# Designing a minibinder against a DUF3459 protein

The target is a DUF3459 domain-containing protein from Bradyrhizobium sp. STM 3843, possibly a single domain of it.

Target sequence: MLNLYRELIALRRRTPCLTSGDYIPLRARNDLLTYLRVLGRDELVIVLNLVNEPRRWECEGPATCLLSTDRHQQRHALNGPVQLQANEGLIVARRHTSG

Starting binder: SPKLAARILLQRISLPGPDSSKKSKIKALQHMLEFAKSRGNKKAVKVLEKGLKEGAKDYEKVIDEFYEAISQ

A model of the two together, with the target as the first chain:
Amino acid sequence: MLNLYRELIALRRRTPCLTSGDYIPLRARNDLLTYLRVLGRDELVIVLNLVNEPRRWECEGPATCLLSTDRHQQRHALNGPVQLQANEGLIVARRHTSG
Amino acid sequence: SPKLAARILLQRISLPGPDSSKKSKIKALQHMLEFAKSRGNKKAVKVLEKGLKEGAKDYEKVIDEFYEAISQ
Repeated sequence: MLNLYRELIALRRRTPCLTSGDYIPLRARNDLLTYLRVLGRDELVIVLNLVNEPRRWECEGPATCLLSTDRHQQRHALNGPVQLQANEGLIVARRHTSG
Repeated sequence: SPKLAARILLQRISLPGPDSSKKSKIKALQHMLEFAKSRGNKKAVKVLEKGLKEGAKDYEKVIDEFYEAISQ
């Protein structure tokens, strides 16, 4: 738990959209609380399973999981359905297409 | 529980902080209120409605009370 605490604090400190970004709510689906933190072109998706049961999240497009609170899941690259465990939280960086 | 504590910590570091604009704090509380309503969690709804009525004056306290209400 101490390592997760340190990782979360470090992530917030090095991530401008988490420290100074806008809060953009996303439509609730499957009892998940989801929102964006956005600053300029930087954005992160926050996905929280606030219940004590697994819940499915649909990750739209390719993304990188920067951090999961369930360290046994070893989440890295995400695309499509993700089964969040009970009380699992994710911080996800979605990739942009060049355009 | 350790899983719950970890999730609460992630949520805390990913929400607008205490020095954030009132607008950002209100957006976050309104979003949590919509969630609480969809879950039928009357205690969480009550906490968030009170916090919003007070203009997010005690934002950190409202967040703590929300966590208590949804963790029951």

Every structure and effect on binding here is a computed prediction, plausible but never measured.

## The first helix and the loop after it

Problem 1. Binder L10, in helix 1, nestles among target L8, T69, G89, L90 and I91, while F66 in helix 4 grazes target L50. What do the swaps L10Y and F66Y do?

Solution. The pair is predicted to be deleterious, so the starting design remains the parent, the best design so far. Y10 trades its old neighbours for target L48, and Y66 has no steady contact. Tyrosine may be too large and polar for leucine's niche, though neither swap is tested alone.

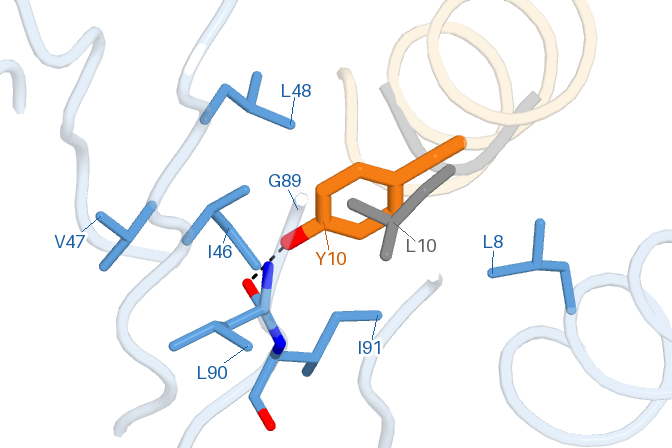
L10Y near target L8, L48 and I91, with the old side chain gray, the new one orange and target residues blue. In every panel, a dashed line is a polar contact in that particular model; a bond that most other predictions lack is treated as absent in the text.

Problem 2. In the binder's loop, L15 touches target Y35 and makes backbone hydrogen bonds to R12 and R37, while G17 skims R12. How does a step combining L15N, G17R and F66L fare?

Solution. It is predicted to be neutral, and the parent stays. N15 hydrogen-bonds to target Y35, but binder S14 stops doing so. R17 reaches target T19 yet brings positive charge near R12, and L66 loses touch. Gains and losses may cancel.

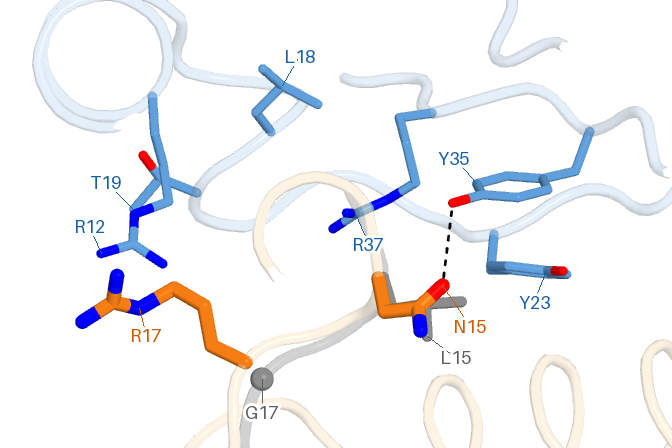
L15N and G17R beside target R12, T19, Y35 and R37.

## The second helix and its neighbours

Problem 3. In binder helix 2, H31 lies against target Y23, P25, L33 and Y35, hydrogen-bonding to Y23 and the backbone of L26 and T34. Binder R39 touches target V51 and forms a salt bridge with D31. What follows from H31M with R39Y?

Solution. Predicted binding is far weaker. M31 only rests against target P25, L26 and L33, while Y39 meets L50 and V51. The hydrogen bonds and salt bridge are gone, and nonpolar contact probably cannot replace them.

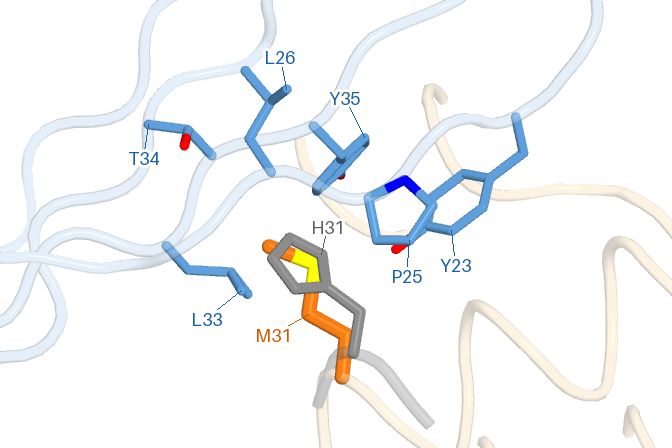
H31M among target Y23, P25, L26, L33 and T34.

Problem 4. Binder R7 in helix 1 touches target L50 and N87, and F35 in helix 2 covers target D31, L32, L33 and L50. Where do R7Y, F35G and F66L leave the design?

Solution. It ranks much lower. Y7 adds target L48, but G35 and L66 make no lasting contact, and binder R39 loses its salt bridge. Glycine is the main suspect, since it uncovers a hydrophobic patch and tends to destabilize helices.

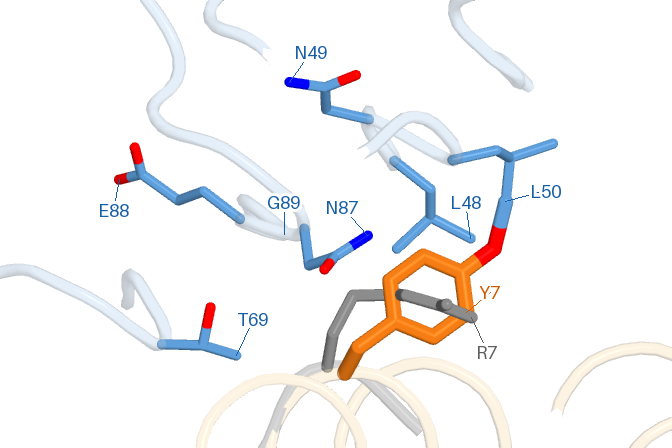
R7Y next to target L48, L50 and N87.

Problem 5. Binder S14, ending helix 1, touches target I46, hydrogen-bonds to Y35 and makes a backbone bond to R37. What happens when S14Q joins L15Y and H31M?

Solution. The trio underperforms in silico. The binder shifts on the target: Q14 moves to Y23 and L48, Y15 retains only the backbone bond to R12, and M31 again forms no hydrogen bonds. With so much rearranged, no single swap can be blamed.

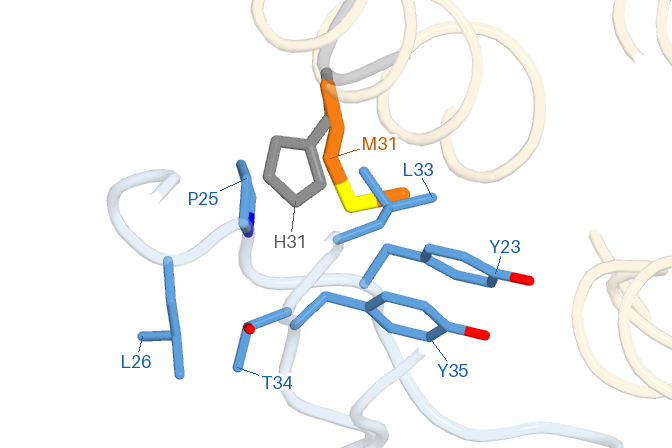
H31M with target Y23, P25, L33 and Y35.

## Both ends of the first helix

Problem 6. Binder L15 sits against target Y35, with backbone bonds to R12 and R37. What does L15Y do alone?

Solution. Predicted binding is weaker. Y15 keeps target Y35 and R37 but drops the bond to R12. The ring gains no new partner and may nudge the loop out of position.

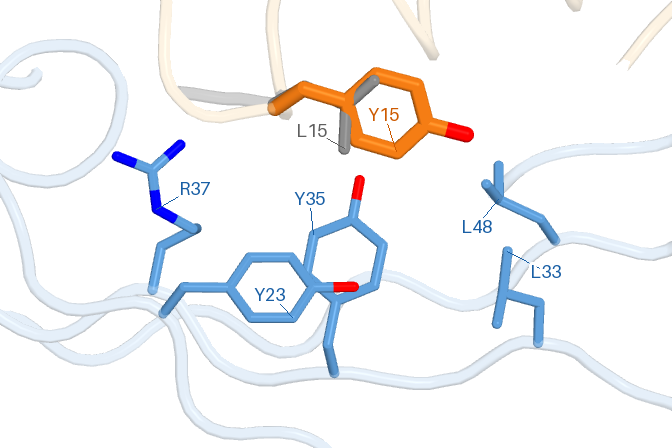
L15Y beside target Y35 and R37.

Problem 7. Binder S14 contacts target Y35, R37 and I46. How does S14E compare?

Solution. It ranks lower. E14 preserves those contacts and adds target L18, but binder L9, L10 and L15 lose their links to target L8, L90 and R12, respectively. A longer, charged side chain probably fits poorly in this partly hydrophobic spot.

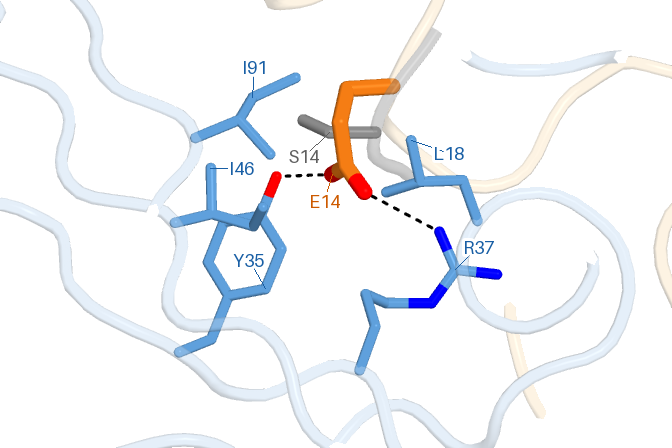
S14E among target L18, Y35, R37 and I46.

Problem 8. Binder K3, early in helix 1, only brushes target A86 and N87. Does K3L matter?

Solution. The swap is predicted to be neutral and is not kept. L3 lightly touches the same residues plus target T69 and D70, so this position seems too peripheral to matter much.

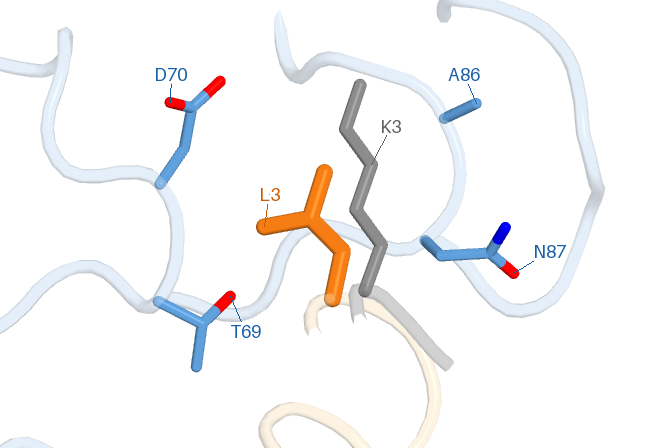
K3L near target T69, D70, A86 and N87.

## Around target Y23 and L50

Problem 9. Binder H31 hydrogen-bonds to target Y23 and the backbone of L26 and T34. What is the effect of H31N?

Solution. The swap is predicted to be beneficial, and this design becomes the parent. N31 keeps the bonds to target Y23 and T34 and still touches P25, but gives up L26, L33 and Y35. A shorter contact list does not explain the gain; perhaps the compact amide bonds with better geometry.

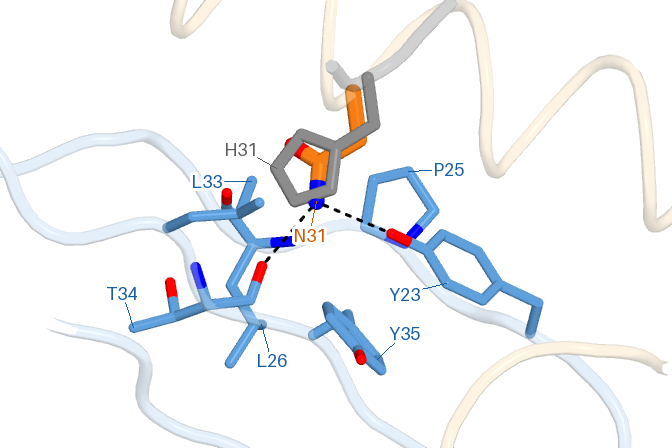
H31N with target Y23, P25 and T34.

Problem 10. In this parent, binder I70 in helix 4 just reaches target L50. What does I70V change?

Solution. The design ranks about level, so the parent stands. V70 has no steady contact, suggesting that the lost touch contributes little.

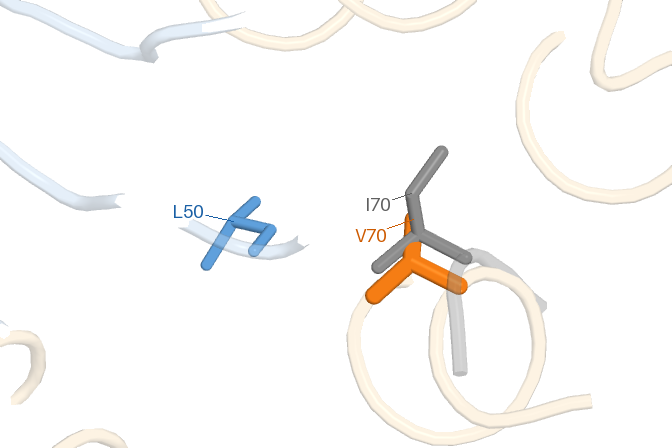
I70V near target L50.

## The edge of the target's sheet

Problem 11. Binder L15 contacts target R12, Y35 and R37, and N31 engages target Y23, P25 and T34. How do L15W and N31S perform together?

Solution. They underperform badly in silico. W15 loses the bond to target R12, as tyrosine did, and binder P16 leaves R37. S31 holds only the bond to Y23. Serine is probably too short to bridge to T34, and tryptophan may crowd the loop.

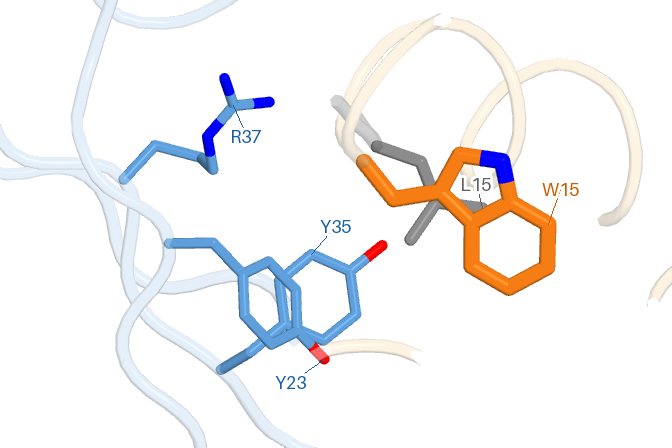
L15W beside target Y23, Y35 and R37.

Problem 12. Binder I13, in helix 1, leans on target L8 and R12 and makes a backbone bond to R12. What comes of I13W?

Solution. Predicted binding weakens. W13 touches only target L8, and both it and binder L15 lose their bonds to R12. The bulky ring likely keeps this stretch of backbone away from the arginine.

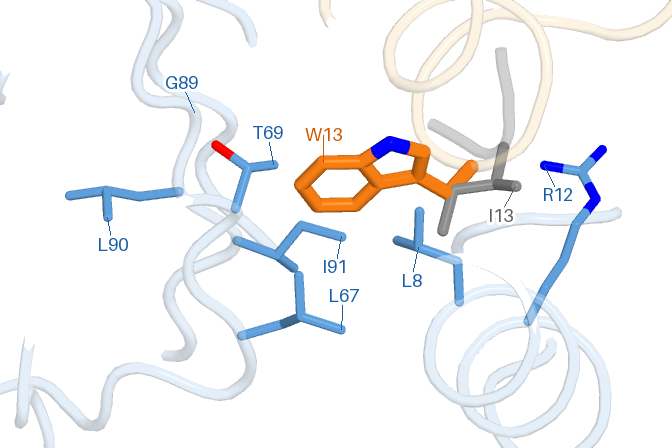
I13W near target L8 and R12.

Problem 13. Binder S14 touches target Y35 and I46 and bonds to Y35 and R37. Where does S14N rank?

Solution. It ranks lower than the parent. N14 retains only the backbone bond to target R37, and binder L15 again loses R12. The amide apparently cannot stand in for serine's small hydroxyl.

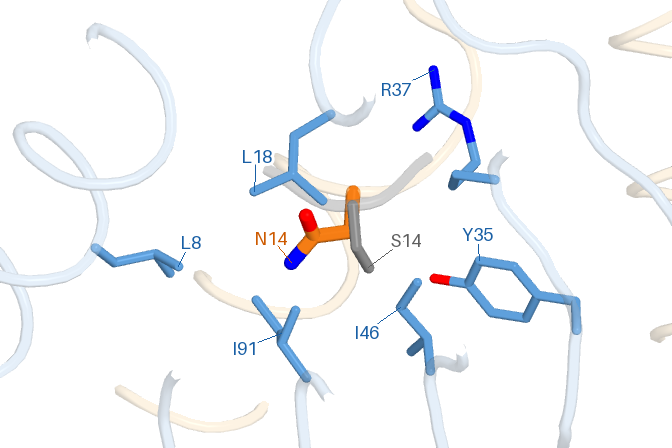
S14N among target Y35, R37 and I46.

## Across both contact helices

Problem 14. Binder Q11 in helix 1 touches target L48, and F35 covers target D31, L32, L33 and L50. What do Q11T and F35L yield?

Solution. Together they are predicted to be deleterious. T11 and L35 keep those partners, and L35 adds target A28, although binder P16 and N31 no longer lie against R37 and Y23, respectively. The contacts give no clear cause, but leucine may cover the patch less well than a flat ring.

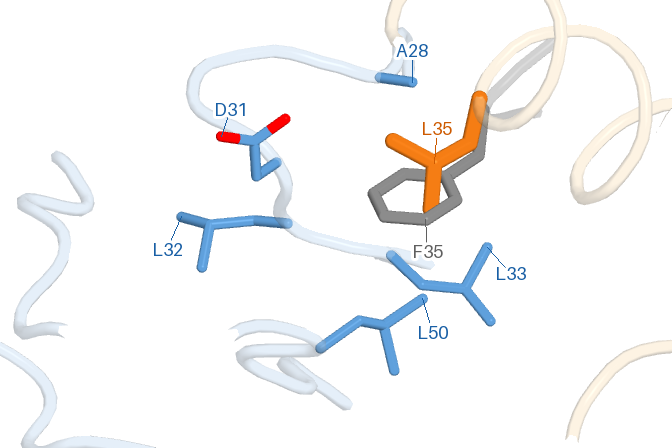
L35 replacing F35 in the swap F35L, with target A28, D31, L32, L33 and L50.

Problem 15. Binder I8 in helix 1 has no steady target contact, S14 meets target Y35, R37 and I46, and S24 in helix 2 grazes target Y23. What results from I8R, S14T and S24N?

Solution. This step outperforms the parent in silico and replaces it. T14 keeps serine's hydrogen bonds and touches target L18, I46 and I91. N24 settles against target D22 and Y23, bonding to the Y23 backbone, while R8 stays off the interface. Threonine's added methyl and asparagine's reach may both help, but the credit cannot be divided.

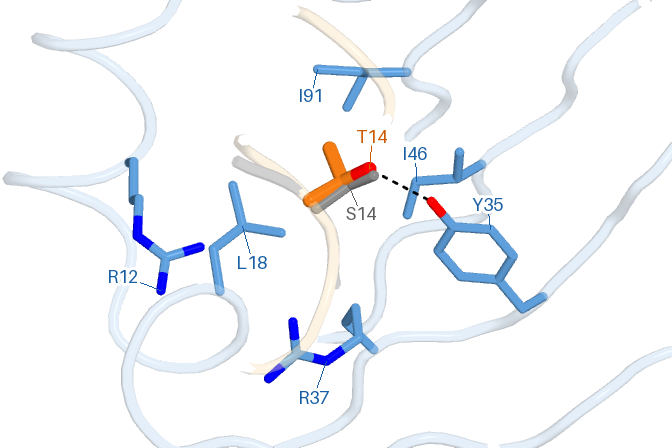
S14T among target L18, Y35, R37, I46 and I91.

Problem 16. Binder A28 in helix 2 rests on target Y23, and F66 now touches target L50. How does A28W with F66L turn out?

Solution. The pair is predicted to be strongly deleterious. W28 still meets target Y23 and L66 loses L50, while binder N31 loses its T34 bond and its close fit against Y23 and L33. Since F66L was part of a neutral step earlier, the likelier cause is tryptophan wedging helix 2 away.

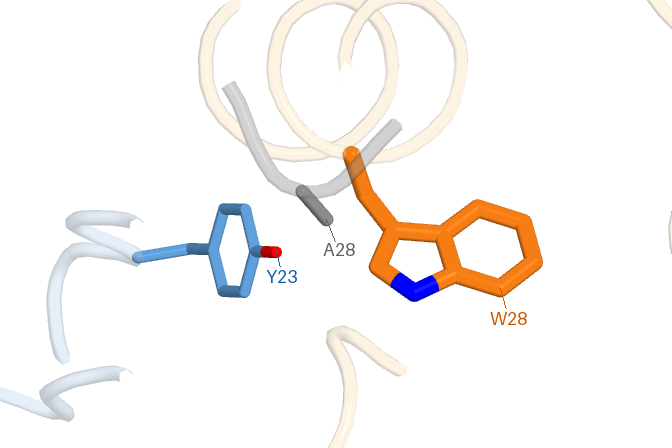
A28W against target Y23.

Problem 17. Binder I13 contacts target L8, I9 and R12, and F35 lies over target D31, L32, L33 and L50. What do I13T and F35W bring?

Solution. Predicted binding is stronger, and both swaps pass into the new parent. T13 gives up target I9 but keeps L8 and R12, including the backbone bond. W35 covers target L33 and L50 and hydrogen-bonds to the D31 backbone. An indole offers a broad face plus a donor that phenylalanine lacks, which may explain the gain, though neither swap is isolated.

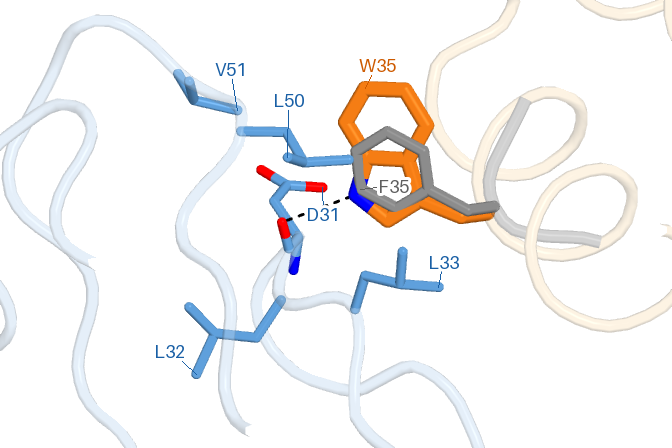
F35W with target D31, L33 and L50.

Problem 18. Binder R7 touches target L50 and hydrogen-bonds to N87. Binder R39 touches target V51 and pairs with D31, but lies near the like-charged R55. What is the effect of R7L with R39I?

Solution. The result is predicted to be neutral, leaving the parent in place. L7 contacts target L48, L50, N87 and E88, and I39 contacts D31 and V51. Extra nonpolar contact and relief from repulsion may offset the lost hydrogen bond and salt bridge.

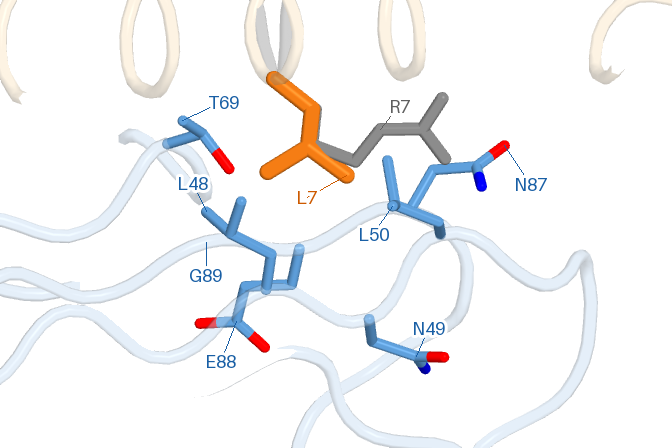
R7L among target L48, L50, N87 and E88.

## What this target wants

The best design comes from step 17 and carries I8R, I13T, S14T, S24N, H31N and F35W. It ranks far higher than the start, with a confidently predicted interface.

Final binder: SPKLAARRLLQRTTLPGPDSSKKNKIKALQNMLEWAKSRGNKKAVKVLEKGLKEGAKDYEKVIDEFYEAISQ

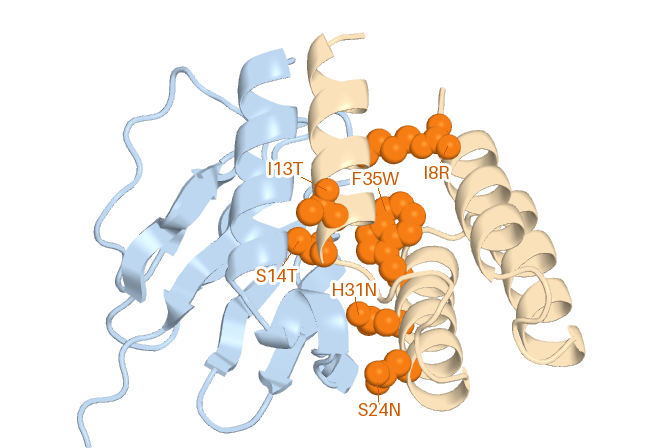
The final complex, with the target pale blue, the binder pale orange and side chains that differ from the start as orange spheres.

Along binder helix 1, the predictions favor leucine at 10, nestled by target L8, L90 and I91, and a modest side chain at 13 that lets the backbone reach target R12. Position 14 suits a small hydroxyl residue that bonds to target Y35, with threonine also reaching nearby hydrophobic residues.

Along helix 2, they favor asparagine at 31, bridging target Y23 and the T34 backbone, and a small residue at 28. Position 35 suits a large aromatic over target L33 and L50, and asparagine at 24 adds backbone bonds. Preferences seen only in combined swaps are less certain.

Binder positions 3 and 70 appear tolerant, and the arginines at 7 and 39 can be exchanged together for aliphatic residues. The predictions discourage aromatic bulk at 10, 13, 15 and 28, larger polar residues at 14, methionine or serine at 31, and shrinking the side chain at 35.